# Refining an antibody against a DUF503 protein

The target, a DUF503 domain-containing protein from Chloroflexota: MTTVGLLTIELYVPGVTSLKEKRGIVKPLIARVRNQFNVSVAEVEDQDQLGHTVLAVAAVSASPDYVHGLLTRVAESLADWRLDAELVDYQIDLL

The starting antibody Fv: VH: QVQLQHSGGGLEQPGGSLRISCAASGFDFRVSMMSWVRQAPGKGLQWVSTIIINSGRTHYADSVRGRFTVSRDTSKNMVYLQMNSLRVEDTALYYCVKVQHRLSFWGQGTLVTVSS VL: DIQMTQSPATLSVSPGETVTLSCRASQSIRNLLAWYRHKAGQAPMILVSGASNLASGAPARFSGSGYGTEFTLTITSLQSEDFAVYYCLQRDLFPWTFGQGTKVEVK

In silico complex, binder last:
């Protein structure tokens, strides 16, 4: 049985004055998530807005508990990482 | 489900101080953005303050900066608004708000009255 | 600070009518505008976020549009619960600011 999970992440990116500066904060964060976890990750909303962005993270497994646990670890890691972006909300959906 | 429970409030004199509180449940409090919004009698809504719970970063309306302090206690899932140097114009119904990108969740409010 | 100006201040209409409310920002806020309905005795309810995205749980008769400095909220086939005060809120820059409100009342 195949379970797909979706983690939707809302990030506040304070103090940026240009989209170039924002991308300099968000792109390394996306790469770090992609490198540390077996997930797919992309910026999905507000790419053209200063101060805010939405990321989506997807995972697949035969185990719903594994998918939920993996996506929870991603969210918790983002909250614990001392970054220039702040995790201000998230939601996990099992599809 | 998101629940925001107010406490505190009441009557105070100008120049006095008061702390109001908001107890949060039904979501991951540590990863949230919480705001205070107020409405004075016969007036519209006014944003007062926002705190990003994880980092503790705060923002204030000009009318309250330097007098009000928003804070949180992540062990108790509480947001506080410490209101010092109160003025008559601070009289309002104060709402605790969980802010999200596409949604907001509001408590029922607590009344603060500042008069001699 | 970004000032938000709503018009009209009061709108007297009958149930079933279609109405359009306006909100103007003193500088561009891109699409970072939300609309709220506030009925007496209740907490405000978000209707639209991002200028045009209907909020979860908001009735389909609400729609928003705009970008930059000019925004509108349209209510088609106005219902009894829609007689209330409506606020726009910009969240582009702190301090976040509300408009002064538009009261929609029964004719």

Binder residues carry HC (heavy chain) or LC (light chain), and all others belong to the target. Numbering is sequential along each chain. Every structure and outcome here is a model's prediction, not a laboratory measurement.

The site is largely a β-sheet surface, with acidic E10, E45, E86 and D89 alongside Y12, V88 and Y90. It is flanked by a helix bearing E76 and A79 and a loop running from D46 to L50. The heavy chain starts over the sheet, and the light chain meets the loop and Y12. Each design is built on and compared with the current lead, initially the starting antibody.

## 1. Does HC R102Y impair predicted binding?

Yes, severely. In CDR-H3, HC R102 forms a salt bridge with E45, whereas the tyrosine design cannot be placed reliably on the target. A neutral ring is probably a poor substitute for a positive charge beside this carboxylate.

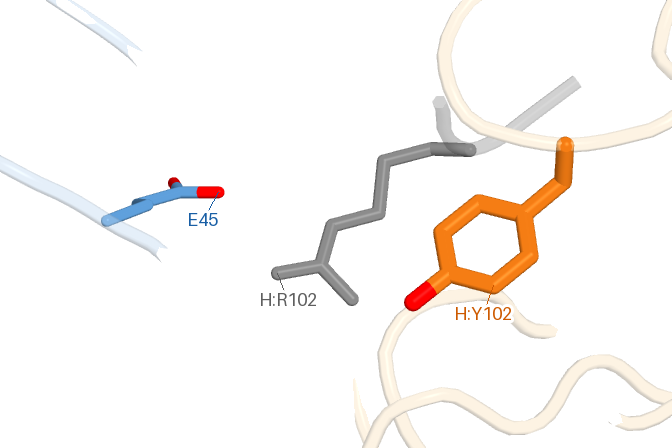
HC R102Y is shown near E45, with the old side chain gray, the new one orange and target residues blue. Throughout, dashed lines are the polar contacts of just the one model drawn; the description keeps to bonds found in a majority of the models.

## 2. Which way does predicted binding move with HC V31F?

Upward, and this design becomes the current lead. The CDR-H1 valine lies along L87 through Y90. Phenylalanine keeps L87 and Y90 and reaches the helix at E76 and A79, while HC R30 gains a salt bridge to E76. The larger ring seems to fill space between strand and helix.

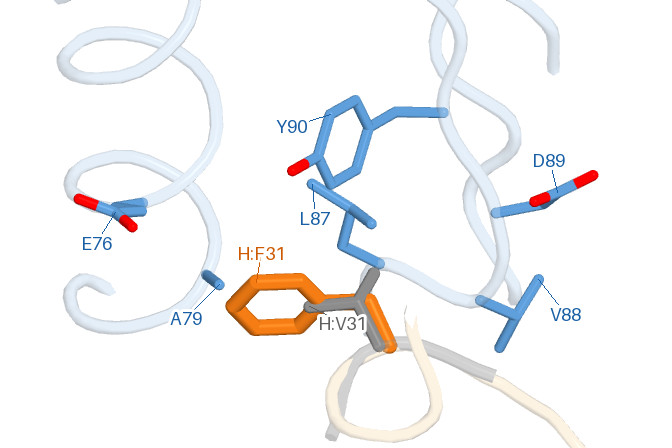
HC V31F is shown with E76, A79 and L87 through Y90.

## 3. Is HC F31R + HC H101N predicted to be a stronger binder or a weaker one?

A much weaker one, with no dependable bound structure. It gives up both the ring between strand and helix and a CDR-H3 histidine that hydrogen-bonds to D46 and H52. Either loss could be responsible.

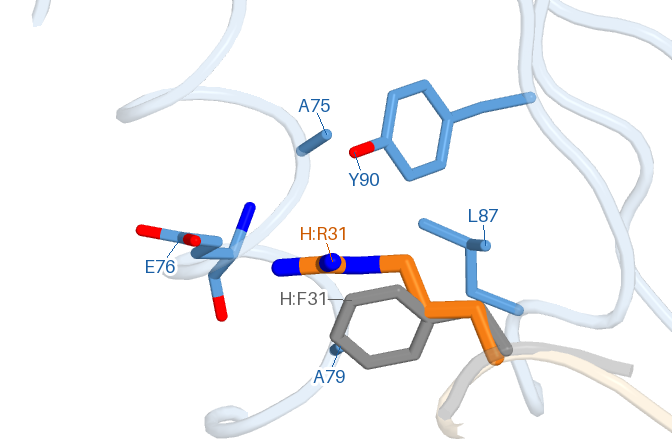
HC F31R is overlaid on the earlier pose, near E76, A79, L87 and Y90.

## 4. Does HC Q100H + LC R30F hurt modelled binding?

Yes, badly. In the current lead, HC Q100 in CDR-H3 hydrogen-bonds to D89, and LC R30 in CDR-L1 rests against L50. The new complex is too uncertain to show what either ring does.

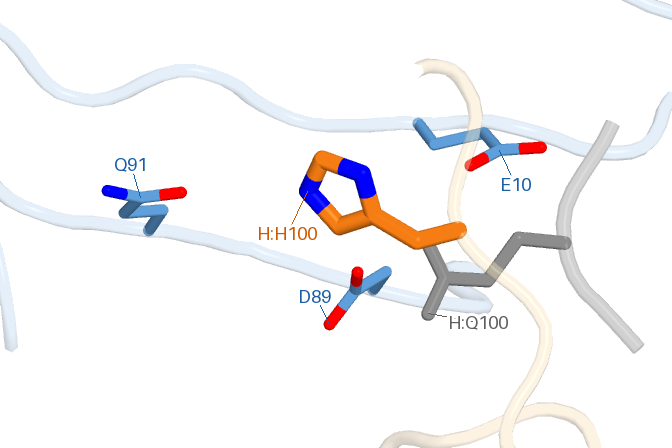
HC Q100H is shown with E10, D89 and Q91.

## 5. Where does HC Q100R + LC W96F take predicted binding?

Upward, and both mutations are kept. Arginine turns the hydrogen bond with D89 into a salt bridge, and HC M33 gains a backbone hydrogen bond with V88. LC position 96 makes no lasting target contact before or after. The charge pair is the likelier cause, though the mutations are not tested apart.

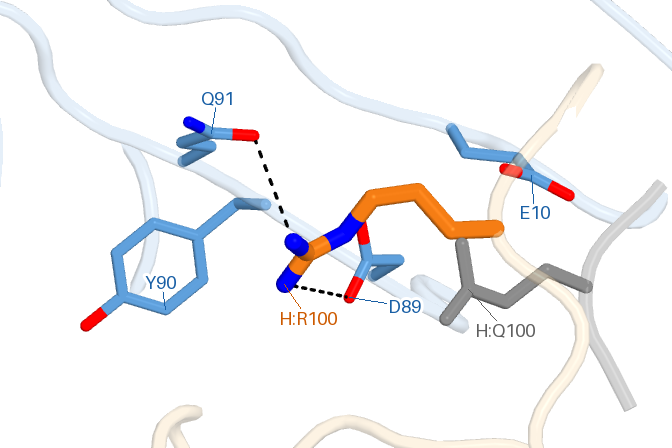
HC Q100R is shown with E10, D89, Y90 and Q91.

## 6. Should HC S55G bind more strongly or more weakly?

Far more weakly, by prediction, and its placement is unreliable. The CDR-H2 serine hydrogen-bonds to E86. Glycine lacks that hydroxyl and may also loosen the loop.

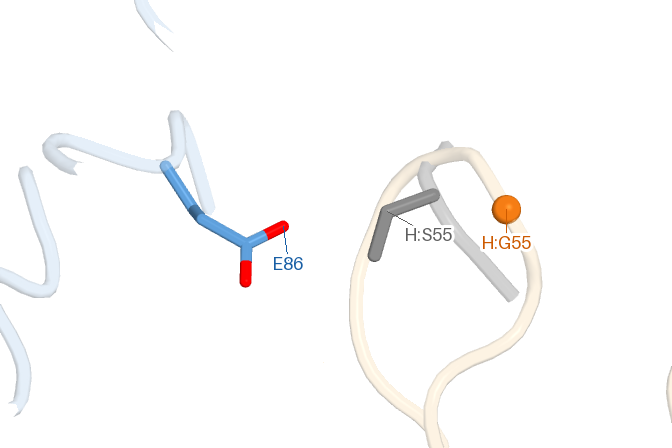
HC S55G is overlaid on the earlier pose, beside E86.

## 7. Does HC I52L + HC R100H weaken computed binding?

Yes, greatly. In CDR-H2, leucine keeps isoleucine's contact with E86 but loses Y12. Histidine only grazes E10 and D89, and the salt bridge is gone. Both designs with HC H100 fare poorly, suggesting that this short, mostly neutral ring suits D89 badly, although each carries another mutation.

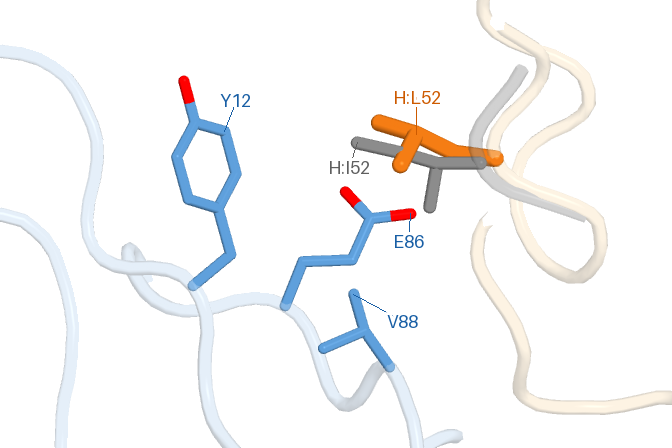
HC I52L is shown with Y12, E86 and V88.

## 8. In which direction does HC H101R + LC N31R shift predicted binding?

Upward, giving a new current lead. HC R101 makes a salt bridge with E45, where histidine made a hydrogen bond, and retains the backbone bond to E10. LC R31 pairs with D48, whereas asparagine leaned on Q49. Both add positive charge beside acids, so either or both may help.

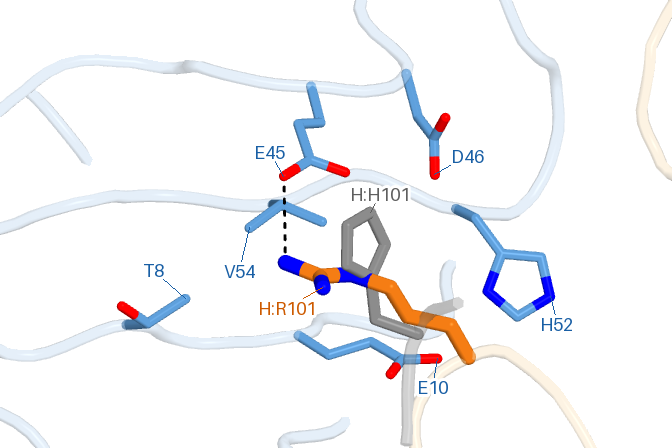
HC H101R is shown with E10, E45, D46, H52 and V54.

## 9. Does HC M33R make a stronger or a weaker predicted binder?

A far weaker one. The CDR-H1 methionine nestles against Y12 and V88, while arginine preserves only the backbone bond to V88. Even on an acidic target, this greasy patch appears to disfavor a charge.

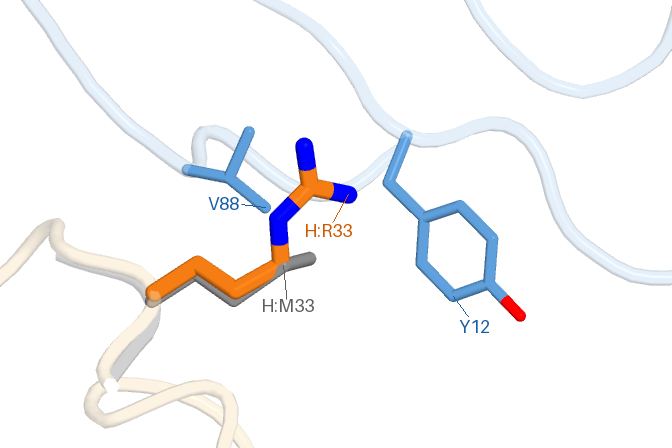
HC M33R is shown with Y12 and V88.

## 10. Is modelled binding impaired by HC R100L?

Yes. Leucine still touches D89 but cannot form the salt bridge, and the backbone bond between HC M33 and V88 disappears. Contacts gained elsewhere do not compensate, which suggests that the charge at HC position 100 matters.

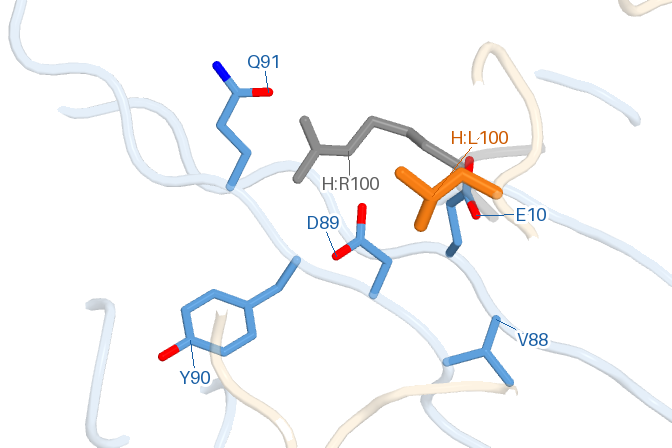
HC R100L is shown with E10, V88, D89, Y90 and Q91.

## 11. Which way does computed binding go with HC M33R + LC F94L?

Sharply downward, leaving no trustworthy pose. Both original side chains touch Y12, with LC F94 reaching it from CDR-L3. HC M33R does comparable harm alone, so this says little about the leucine.

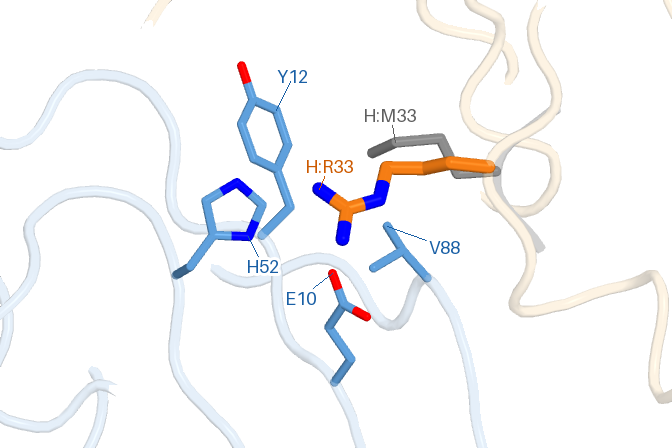
HC M33R is overlaid on the earlier pose, near E10, Y12, H52 and V88.

## 12. Is HC R30H expected to bind better or worse?

Worse. The CDR-H1 arginine forms a salt bridge with E76 on the helix, but histidine holds no lasting contact. It probably lacks the necessary reach and charge.

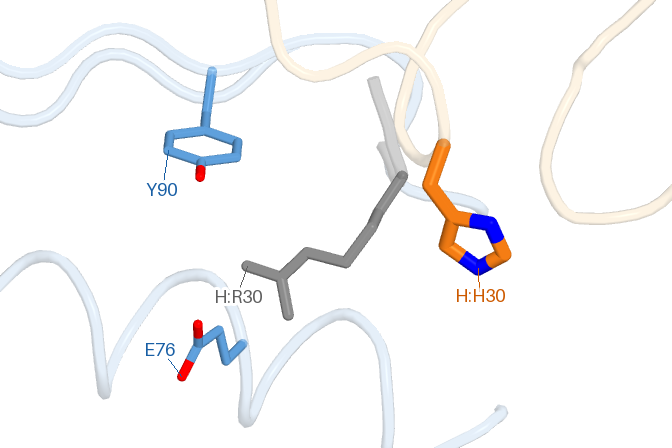
HC R30H is shown with E76 and Y90.

## 13. Does LC R30G + LC F94L impair predicted binding?

No, it improves it, and both mutations carry forward. Glycine gives up most of arginine's contact with Q49, but the neighboring LC I29 backbone now hydrogen-bonds to that residue. LC L94 stays against Y12 and adds a backbone bond to it, while HC R101 gains a salt bridge with D46. Smaller side chains may let the loops settle closer, though neither mutation can be credited alone.

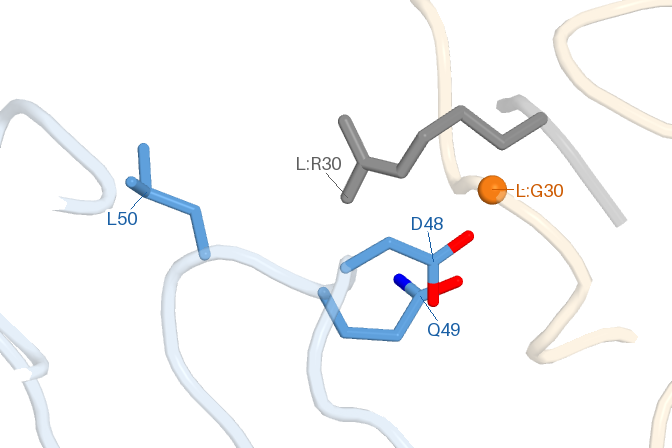
LC R30G is shown with D48, Q49 and L50.

## 14. Which way does HC M33R move predicted binding in the current lead?

Steeply downward. Methionine here lies against V88 and shares a backbone bond with it, while the arginine design has no reliable placement. The altered light chain does not make the charge acceptable.

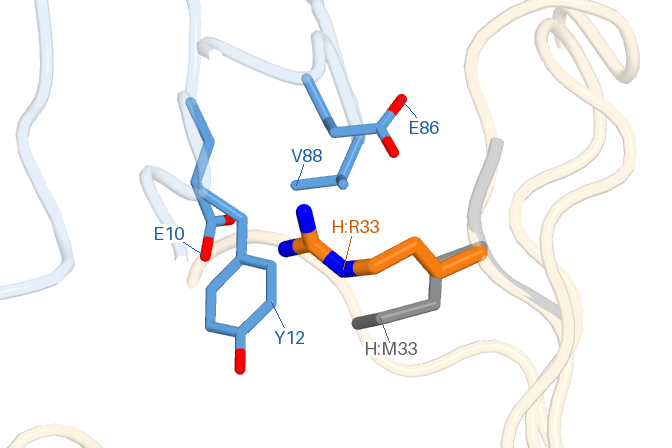
HC M33R is overlaid on the earlier pose, near E10, Y12, E86 and V88.

## 15. Is HC M33R + HC L103E a stronger or a weaker binder in the model?

A weaker one, though the drop is smaller than with HC M33R alone. This time arginine keeps the V88 contacts and pairs with E10. In CDR-H3, HC E103 just brushes Q91, where leucine had no regular contact. The LC I29 bond to Q49 is lost, but the contacts do not fully explain the result.

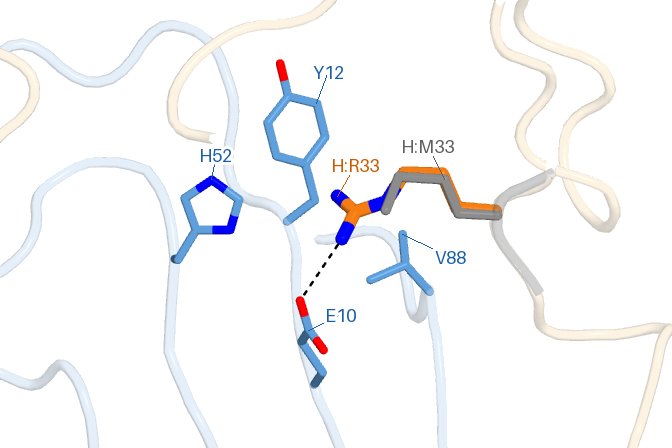
HC M33R is shown with E10, Y12, H52 and V88.

## 16. Does LC G30D reduce predicted binding?

Yes. Aspartate touches Q49 more than glycine does, but the backbone bonds from LC I29 and LC R31 to Q49 vanish. A negative side chain near D48 may push the loop out of position.

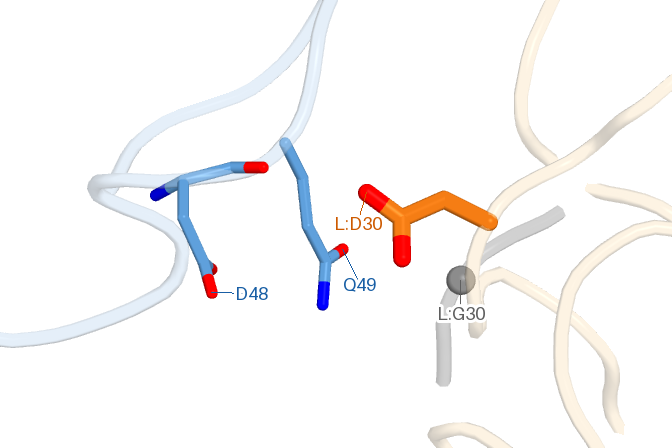
LC G30D is shown with D48 and Q49.

## 17. In which direction does LC L32K move modelled binding?

Upward, and it becomes the current lead. This CDR-L1 lysine keeps leucine's contacts with Q49 and H52 and takes over the D46 salt bridge from HC R101. LC D92 also gains hydrogen bonds to Q49 and H52. Lysine plausibly fits because it offers a hydrocarbon stem with a charged tip.

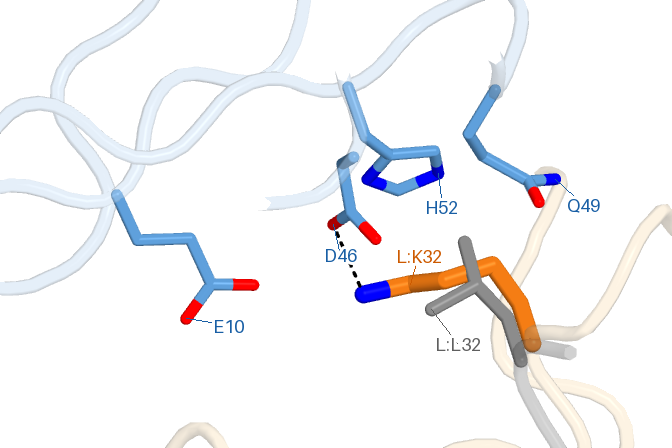
LC L32K is shown with E10, D46, Q49 and H52.

## 18. Is HC I52R predicted to bind more tightly or more loosely?

Much more loosely, with no credible pose. Isoleucine sits against E86 and V88. Despite the nearby acid, arginine may be too long and polar for this spot.

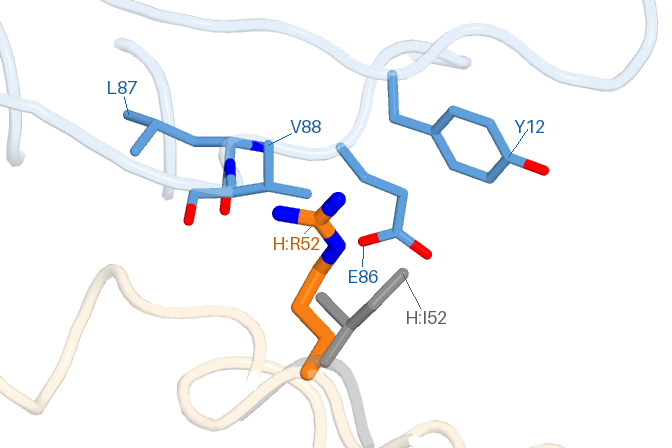
HC I52R is overlaid on the earlier pose, near Y12, E86, L87 and V88.

## Which design comes out best?

Design 17 does, with a confidently modelled interface and far better predicted binding than the start. It carries HC V31F + HC Q100R + HC H101R + LC R30G + LC N31R + LC L32K + LC F94L + LC W96F.

Its sequence: VH: QVQLQHSGGGLEQPGGSLRISCAASGFDFRFSMMSWVRQAPGKGLQWVSTIIINSGRTHYADSVRGRFTVSRDTSKNMVYLQMNSLRVEDTALYYCVKVRRRLSFWGQGTLVTVSS VL: DIQMTQSPATLSVSPGETVTLSCRASQSIGRKLAWYRHKAGQAPMILVSGASNLASGAPARFSGSGYGTEFTLTITSLQSEDFAVYYCLQRDLLPFTFGQGTKVEVK

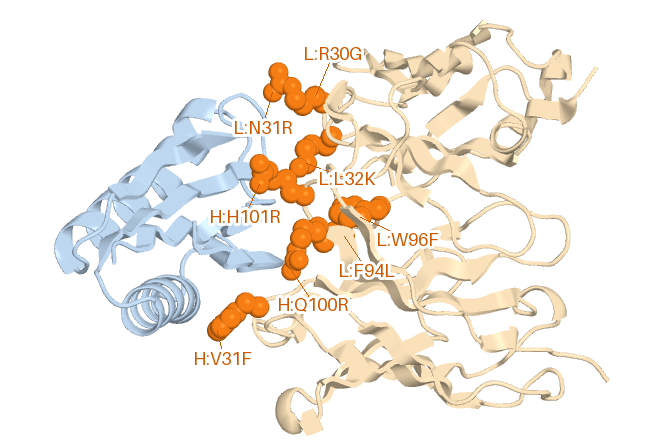
The final complex shows the target in pale blue, the binder in pale orange and side chains changed from the start as orange spheres.

## What does this target want from a binder?

The predictions favor long, positive side chains facing its acids: HC R30 at E76, HC K98 and HC R100 at D89, HC R101 and HC R102 at E45, LC R31 at D48 and LC K32 at D46. E86 is met by HC R57 and the hydroxyl of HC S55.

Between these charges, they favor nonpolar contacts: an aromatic ring at HC position 31 between helix and strand, HC M33 and HC I52 against V88, and LC L94 against Y12. Glycine at LC position 30 appears to suit backbone bonding to Q49, though it and LC L94 improve the prediction only as a tested pair.

They disfavor arginine at HC positions 33 and 52, aspartate at LC position 30, removal of the HC S55 hydroxyl, and neutral replacements for the arginines at HC positions 30, 100 and 102.